Mutating an antibody against a flavobacterial monooxygenase

A lone tryptophan sits on a strand of this target, beside a valine, a serine and a phenylalanine. Together with a helix and nearby loops, that strand forms the site our antibody Fv faces on an antibiotic biosynthesis monooxygenase from a Flavobacteriaceae bacterium. Every structure and outcome here is computed, and no affinity is measured.

Target, possibly one domain of the protein: MHILNITFSVDPSVEEGFVSAVQQQIIPKLDHKSSLLRIHSDANTHPTFGLQIEFDSSSAVRDFKNIGLESIYQQLHTPFPNKWVSFATELEKLIP

Starting antibody: VH: EVQLLESGGRLVQPGGSLTLSCAASGFTIRENEVSWLRQAPGKGLEWVSGITEYAGTTYYAASVKGRFTISRDNSKNTLYLQMNSLTADDTAVYYCAKTAQSPPLGFYFYYWGQGTLVTVSS VL: DIQMTQSPSTLSASVGDRVNITCRASQSISKNLAWYQQKPGKAPKFLMYKASNLLTGVPSRFSGSGSGTEFTLTISSLQPDDFATYYCQHGSFHTYTFGQGTKVEIK

A model of the two together, with the target as the first chain:
Amino acid sequence: MHILNITFSVDPSVEEGFVSAVQQQIIPKLDHKSSLLRIHSDANTHPTFGLQIEFDSSSAVRDFKNIGLESIYQQLHTPFPNKWVSFATELEKLIP
Amino acid sequence: EVQLLESGGRLVQPGGSLTLSCAASGFTIRENEVSWLRQAPGKGLEWVSGITEYAGTTYYAASVKGRFTISRDNSKNTLYLQMNSLTADDTAVYYCAKTAQSPPLGFYFYYWGQGTLVTVSS
Amino acid sequence: DIQMTQSPSTLSASVGDRVNITCRASQSISKNLAWYQQKPGKAPKFLMYKASNLLTGVPSRFSGSGSGTEFTLTISSLQPDDFATYYCQHGSFHTYTFGQGTKVEIK
């Protein structure tokens, strides 16, 4: 199993709205099992979240990056311009 | 290894246009936020423009908005800066730069090219 | 917009001196500040992030401090390789502002 983990660093002024948009607008439209996580770290200076999306293969992650990831970012840009940054990491689950 | 190589800087007349290129290697340009910065001779650094990973959302400093256009060609792994309506104030060494791929380093320019000189003069 | 002001603009020092460079933000930026070193004809070199965190390979004689609006870069014992121009930089969500620079020259 492969996981696309998208880490978001979010301006506190839009934190509640951003989380709500991911939960209510992004996640329901995904064809994949997904989770939204808060990330706790002393290194983070802003509220930080992980959106984890599950895939059957690395090629499925690659296909999603080509279209789906752009769509997620465009949907979040419209209501929250200049209020967040992200980066995406592919994870492989080694232990069930 | 991450490398960035700017090209296309030259002498241009005021009111003219110029396109700069930045060839990237060691990373995929579509997957990263990349920027143009500049430094006028004997002056400080100025961020000019940036383009975000995947969605390709573009951002501009007020000094260049409406005159400059950032773009990329993902198949060539190359960043571009189209500069129009140039003035003497645009004379500078132009750098392309990339942020790190981690949240603590995401607001800072870890990798820089060597720069290309643009001179706007009669 | 946040403005970054460095002082002094130019600093003359000798090898072995302790050097302090100050950067002031026009409003609180917490610890969201970086320092860069630039030598003539070269691209800037990223030195530290979050006001005080040194990058790998940066000599331990460099240190940073501050939070809020006032930040300091310290070189504890200046070496010949340290004569350069230093820039502070604030970064936020797609917004990046540099100080005007501090040139450290041989006395």
């Amino acid at each position: 199993m492969h996981i696309l983990n998208i880490t978001f660093s979010v301006d506190p002024s839009v934190e509640e709205g951003f989380v709500s948009a991911v939960q209510q607008q992004i996640i329901p439209k995904l064809d994949h099992k997904s989770s939204l996580l808060r990330i706790h770290s002393d290194a983070n200076t802003h509220p930080t979240f992980g959106l984890q999306i599950e895939f059957d293969s690395s090629s499925a992650v690659r296909d999603f990056k080509n279209i789906g990831l752009e769509s997620i970012y465009q949907q979040l840009h419209t209501p929250f311009p200049n209020k967040w940054v992200s980066f995406a990491t592919e994870l492989e689950k080694l232990i069930p | 290894e991450v490398q960035l190589l700017e090209s296309g800087g030259r002498l241009v007349q005021p009111g003219g246009s110029l396109t700069l290129s930045c060839a990237a290697s060691g990373f995929t340009i579509r997957e990263n936020e990349v920027s143009w910065l500049r430094q006028a001779p004997g002056k400080g650094l100025e961020w000019v423009s940036g383009i975000t990973e995947y969605a390709g959302t573009t951002y501009y400093a007020a000094s260049v908005k409406g005159r400059f256009t950032i773009s990329r060609d993902n198949s060539k792994n190359t960043l571009y800066l189209q500069m129009n309506s140039l003035t003497a104030d645009d004379t500078a060494v132009y750098y392309c730069a990339k942020t790190a791929q981690s949240p603590p380093l995401g607001f800072y320019f870890y990798y820089w090219g060597q720069g290309t000189l643009v001179t706007v003069s009669s | 917009d946040i403005q970054m002001t460095q002082s002094p603009s130019t600093l003359s020092a000798s090898v072995g001196d302790r050097v302090n460079i100050t950067c002031r933000a026009s409003q609180s930026i917490s610890k969201n500040l970086a320092w860069y070193q630039q030598k003539p004809g070269k691209a800037p070199k990223f030195l530290m992030y979050k006001a005080s965190n040194l990058l790998t390979g940066v000599p331990s004689r460099f240190s940073g401090s501050g939070s809020g609006t006032e930040f300091t870069l310290t070189i504890s014992s200046l070496q010949p390789d340290d004569f350069a121009t230093y820039y502070c930089q604030h970064g936020s969500f797609h917004t990046y502002t540099f100080g005007q620079g501090t040139k450290v020259e041989i006395k």

Numbering runs sequentially along each chain. Antibody residues are marked heavy or light, and all others belong to the target. Each design is built on the baseline, the best design so far, and compared with it.

In CDR-H2, heavy E53 lies against Y73 and hydrogen-bonds to S86, while heavy P103 in CDR-H3 rests on F87. What does heavy E53F/P103K do?

Prediction: It underperforms in silico, with no reliable pose. Phenylalanine cannot accept the serine's hydrogen bond, and lysine replaces a rigid ring with a flexible charge. Either could be responsible.

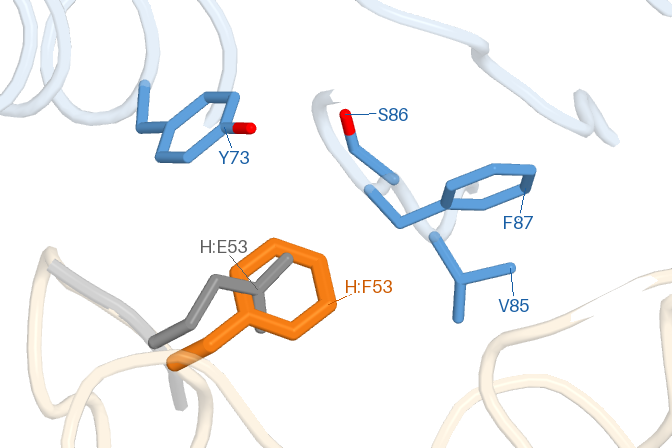
Heavy E53F near target Y73, S86 and F87, with the old side chain gray, the new one orange and the target blue. Throughout, dashed lines are the polar contacts of just the one model drawn; the text counts only contacts that most of the models share.

Heavy Y59 in CDR-H2 touches N82. Light F93 in CDR-L3 nestles among S9 to D11, H46 and N82 to V85. How does heavy Y59D with light F93Y fare?

Prediction: The modelled interface deteriorates, and its geometry becomes uncertain. Perhaps the added hydroxyl fits poorly in such close quarters, though the heavy chain also loses a ring.

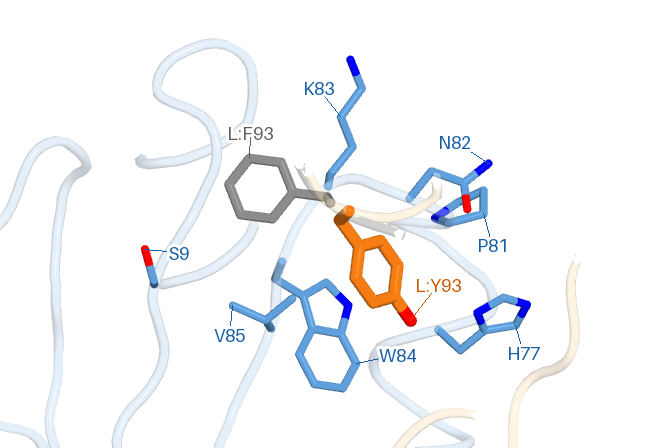
Light F93Y near target S9 and N82 to V85, laid onto the baseline pose.

Heavy R30 in CDR-H1 hydrogen-bonds to the backbone of K65 and N66 and forms a salt bridge with E70. What if it changes along with the glutamate facing S86, in heavy R30H/E53V?

Prediction: Binding is expected to be weaker, and no dependable pose emerges. Histidine is shorter than arginine and mostly neutral, and valine's side chain cannot hydrogen-bond, so both sets of polar contacts are probably at risk.

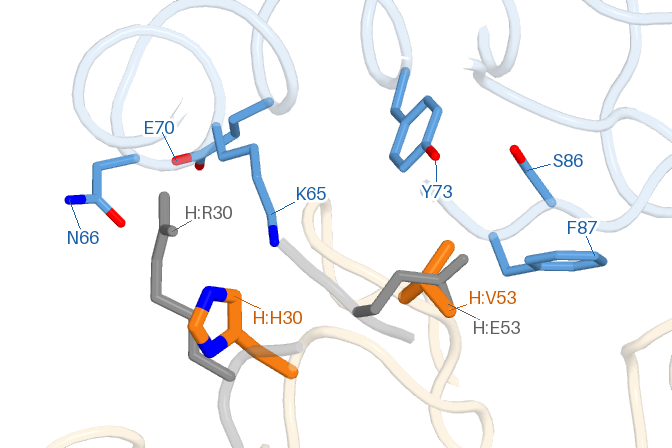
Heavy R30H/E53V with target K65, N66, E70, Y73 and S86.

Heavy F107 in CDR-H3 leans on H46 and V85, and heavy Y59 on N82. What follows from heavy Y59F/F107T?

Prediction: This design underperforms in silico and cannot be placed with confidence. Losing a whole ring seems more drastic than losing a hydroxyl, but the pair does not separate the two.

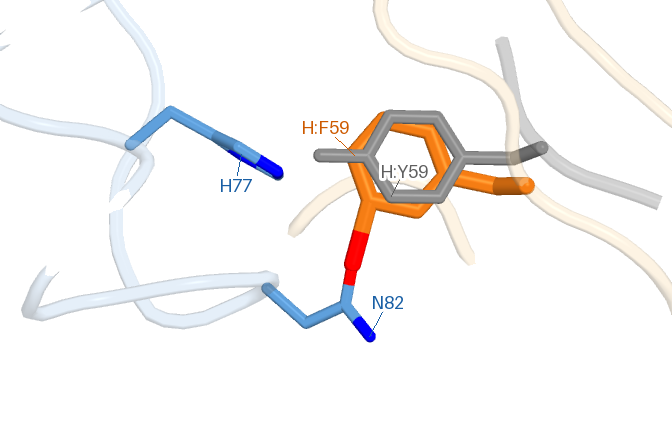
Heavy Y59F beside target H77 and N82.

Light K50 in CDR-L2 hydrogen-bonds to the backbone of A43 and contacts T45. What happens with light K50Y?

Prediction: The modelled interface is about as good as before, and the baseline stays. Tyrosine keeps the T45 contact without the hydrogen bond, and heavy P103 leaves F87. Neither loss appears decisive.

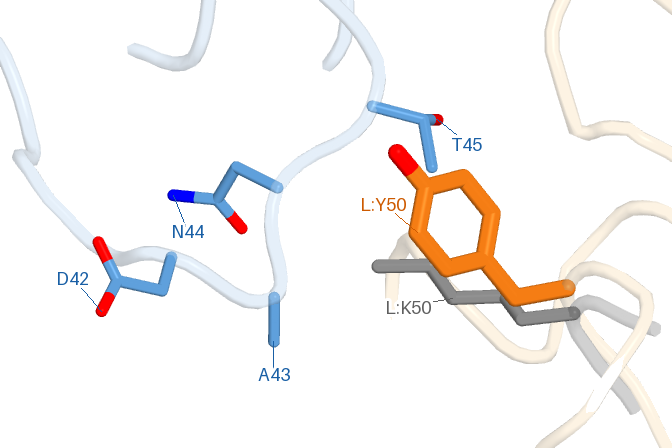
Light K50Y beside the target loop from D42 to T45.

Heavy Y54 in CDR-H2 spreads across the helix at K65, L69, E70 and Y73. What about changing both it and the tyrosine at N82, in heavy Y54D/Y59H?

Prediction: The antibody is predicted to bind more weakly, with no trustworthy pose. Aspartate would cover less helix and bring a negative charge near E70, although the histidine may contribute too.

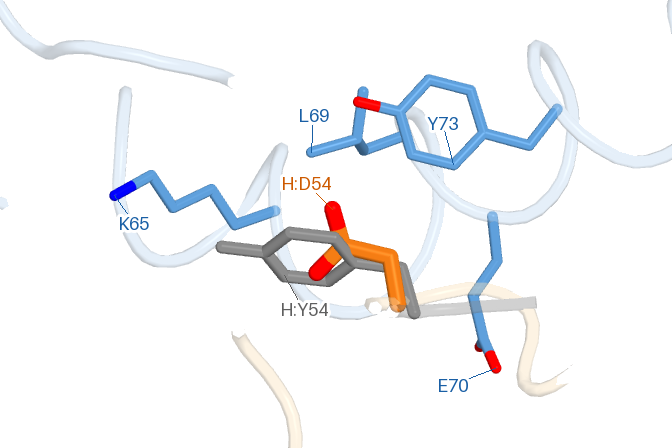
Heavy Y54D against target K65, L69, E70 and Y73, laid onto the baseline pose.

Heavy Y54L/P103V puts aliphatic side chains in place of the tyrosine on the helix and the proline on F87. How does that compare?

Prediction: The modelled interface deteriorates, leaving the pose unresolved. Hydrophobicity alone seems insufficient: leucine lacks tyrosine's flat face, and valine lacks proline's hold on the backbone.

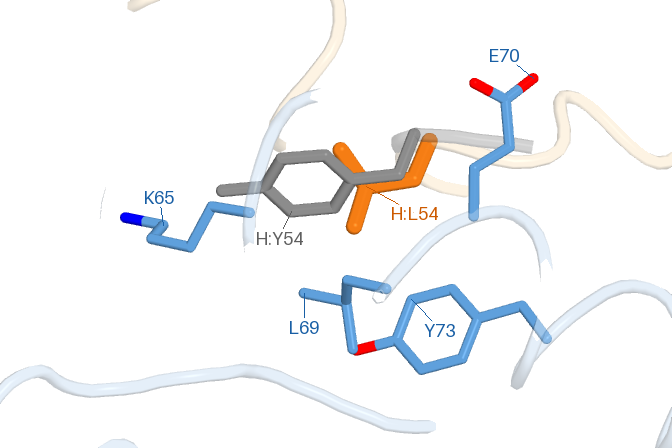
Heavy Y54L against target K65, L69, E70 and Y73.

Light K50E reverses the charge of the lysine beside A43 and T45. What would you expect?

Prediction: Computed binding is essentially unchanged, so the lysine stays. Glutamate only grazes those residues, while heavy R30 loses its bond to K65 and heavy T57 slips off H77. With tyrosine also tolerated, this position seems undemanding.

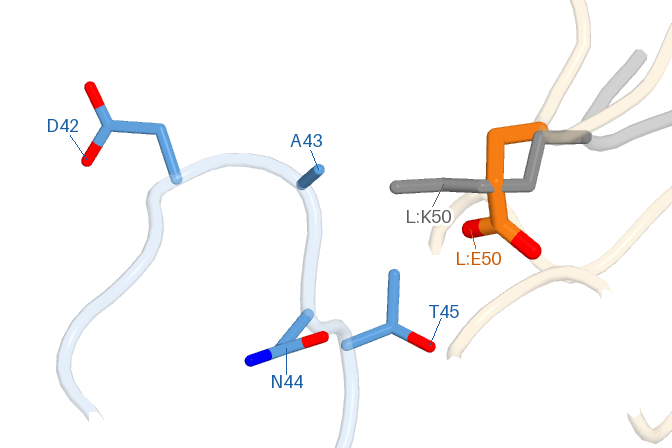
Light K50E beside the target loop from D42 to T45.

Heavy R30S puts a small polar residue where arginine reaches K65, N66 and E70. What is the effect?

Prediction: It underperforms in silico, without a convincing pose. This single mutation shows that the arginine matters, probably because serine can neither span those backbone groups nor pair a charge with E70.

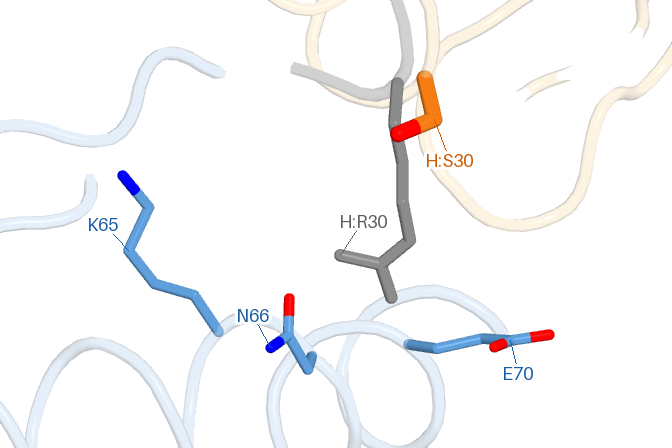
Heavy R30S near target K65, N66 and E70.

In CDR-H3, heavy Q101 only brushes F87, and heavy G106 has no lasting target contact. What comes of heavy Q101N/G106I?

Prediction: The modelled interface improves greatly, and this becomes the baseline. Both new residues meet V85. Heavy P104 reaches A43 and light K50 shifts its backbone bond from A43 to D42, while the contact of heavy P103 with F87 and the bond from light N32 to T45 disappear. Covering the hydrophobic valine plausibly helps, but neither mutation can take sole credit.

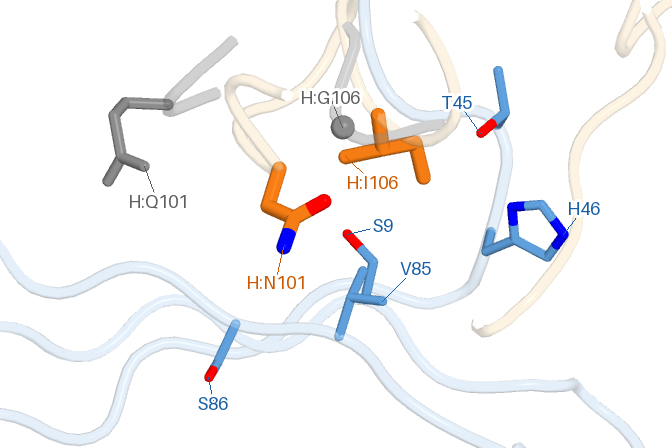
Heavy Q101N/G106I near target H46, V85 and S86, with the old antibody laid onto the new pose.

Light N32 in CDR-L1 now just skims T45 and H46, and heavy Y59 still touches N82. How does heavy Y59I with light N32A do?

Prediction: Binding is computed to be weaker. Isoleucine scarcely reaches N82, and alanine makes no stable contact. Light F93 also loses N82 and heavy N101 loses V85, which apparently outweighs gains at Y73, S86 and F87.

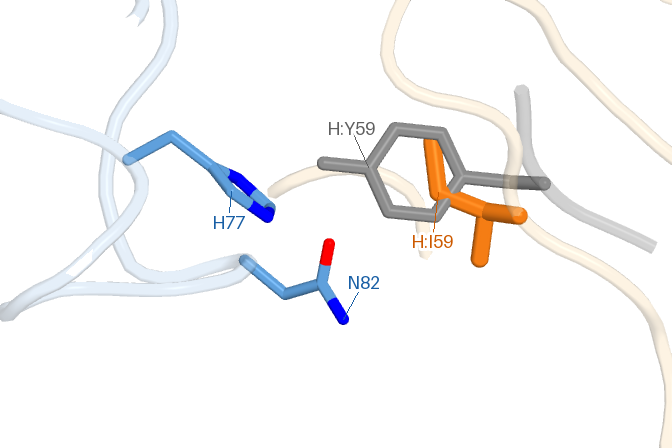
Heavy Y59I beside target H77 and N82.

Heavy R30K/Y59G keeps a positive charge facing K65, N66 and E70 and removes the side chain at N82. Where does that leave us?

Prediction: The design underperforms the baseline in silico. Lysine retains the E70 salt bridge but not the backbone bonds, and glycine leaves N82, although heavy E31 gains a salt bridge with K65. Arginine's branched tip may offer more than charge, but the missing tyrosine could also explain the result.

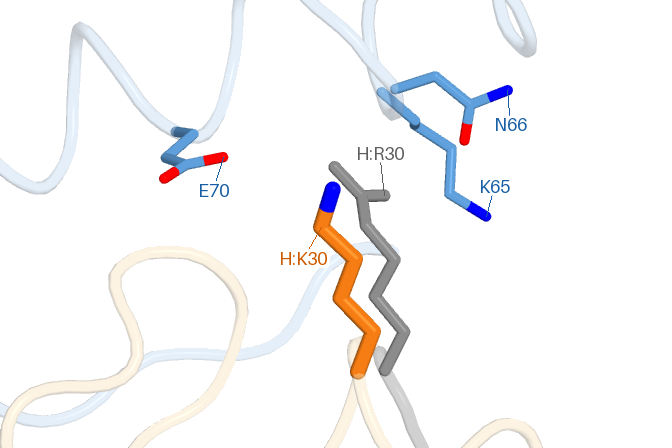
Heavy R30K near target K65, N66 and E70.

Heavy R30E/F107W reverses the charge paired with E70 and enlarges the ring on H46 and V85. What is the result?

Prediction: The modelled interface deteriorates sharply, and no credible pose remains. Repulsion from E70 is a likely cause, and tryptophan may add crowding.

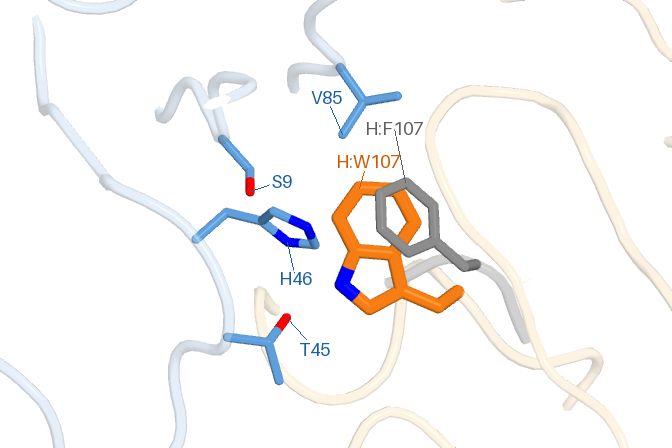
Heavy F107W among target S9, T45, H46 and V85.

Heavy I106 sits on V85, and heavy Y54 covers the helix from K65 to Y73. What does heavy Y54V/I106L bring?

Prediction: It is predicted to bind more weakly. Valine keeps L69, E70 and Y73 but misses K65, and heavy R30 loses its salt bridge. Leucine makes only glancing contacts with V85 and its surroundings. Side-chain shape may matter at both positions.

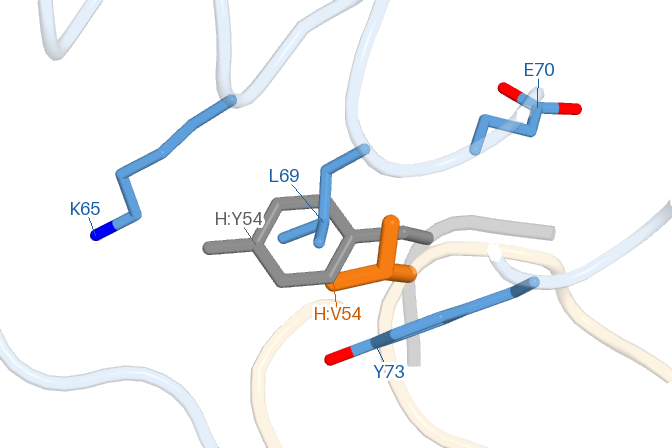
Heavy Y54V against target K65, L69, E70 and Y73.

Heavy P104 in CDR-H3 rests against A43. How does heavy P104E change things?

Prediction: It outperforms the baseline in silico by a wide margin and is carried forward. Glutamate still touches A43, with no new salt bridge, so its own contacts do not explain the gain. Removing proline may let the loop resettle: heavy N101 moves from V85 to F87, which heavy S102 leaves, and heavy P103 meets T48. Heavy Y59 also trades its packing for a hydrogen bond to N82.

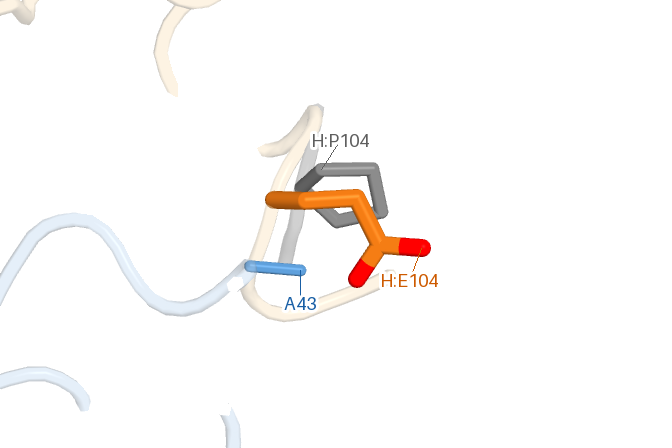
Heavy P104E beside target A43.

In CDR-H2, heavy A55 lightly touches E70 and Y73, and heavy T57 now only grazes H77. What do you expect of heavy A55L/T57I?

Prediction: The modelled interface improves, and the baseline takes both mutations. Leucine lies along E70, Y73, Q74 and H77, isoleucine settles on H77, and heavy Y59 again lies against N82. The larger nonpolar pair probably fills spare room along the helix.

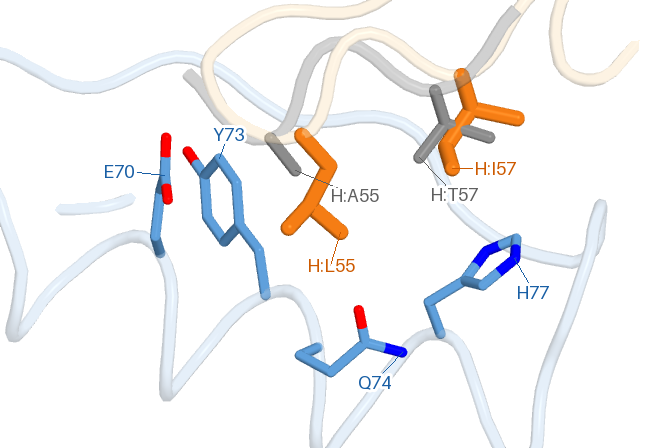
Heavy A55L/T57I along target E70, Y73, Q74 and H77.

Heavy F107 now contacts S9, T45, H46 and V85, and heavy Y54 still spans K65 to Y73. How does this baseline respond to heavy Y54V/F107T?

Prediction: Modelled binding weakens. Valine again misses K65, threonine keeps only a faint touch on T45, and heavy P103 leaves F87. New backbone hydrogen bonds at S86 and T45 apparently cannot repay the lost aromatic surface.

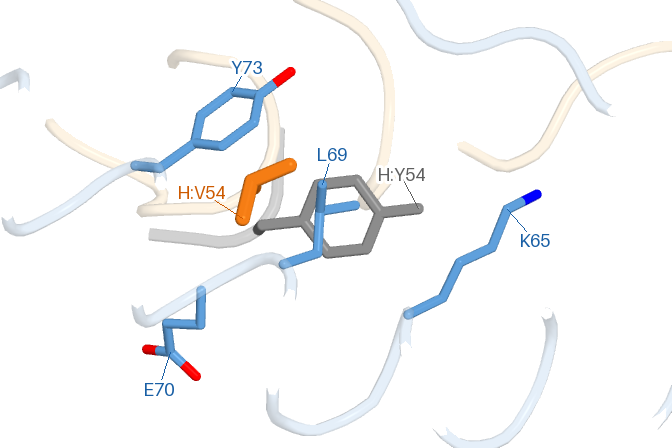
Heavy Y54V with target K65, L69, E70 and Y73.

Light F93 is surrounded by V10, D11, H46 and N82 to V85. What happens with light F93L?

Prediction: It underperforms in silico. Leucine keeps much of that contact but loses V10 and N82. Neighbouring light residues gain hydrogen bonds to T45 and H46, while heavy R30 and heavy Y54 lose K65 and light K50 loses D42. The full phenyl ring probably helps seat the whole antibody.

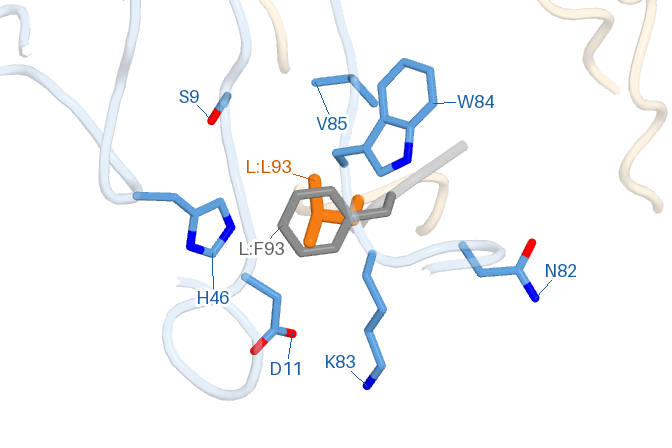
Light F93L among target D11, H46 and N82 to V85.

The best design overall carries heavy A55L/T57I/Q101N/P104E/G106I. It is predicted to bind far more tightly than the start, with a confidently modelled interface.

Final antibody: VH: EVQLLESGGRLVQPGGSLTLSCAASGFTIRENEVSWLRQAPGKGLEWVSGITEYLGITYYAASVKGRFTISRDNSKNTLYLQMNSLTADDTAVYYCAKTANSPELIFYFYYWGQGTLVTVSS VL: DIQMTQSPSTLSASVGDRVNITCRASQSISKNLAWYQQKPGKAPKFLMYKASNLLTGVPSRFSGSGSGTEFTLTISSLQPDDFATYYCQHGSFHTYTFGQGTKVEIK

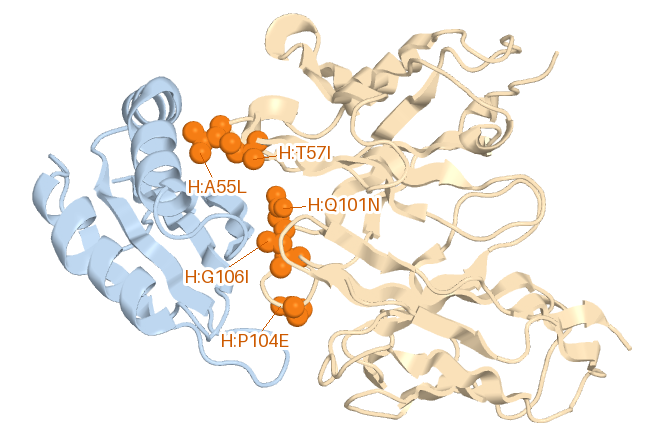
The final complex, with the target pale blue, the antibody pale orange and the mutated side chains as orange spheres.

So what does this target want? Along its helix, the predictions favor arginine at heavy 30 for K65, N66 and E70, tyrosine at heavy 54, and larger aliphatic residues at heavy 55 and 57, reaching H77. Around the strand from W84 to F87, they favor phenylalanine at light 93 and heavy 107, with isoleucine at heavy 106 accompanied by asparagine at heavy 101. At heavy 104, glutamate does far better than proline, for uncertain reasons.

The predictions also favor keeping heavy E53 for S86, heavy Y59 for N82 and heavy P103 for F87, though these, like heavy Y54 and heavy F107, change only in paired mutations. Light 50 is tolerant. Designs that shrink the aromatic contacts, enlarge either phenylalanine or replace the arginine facing E70 all fare worse in the models, and those are the changes to avoid.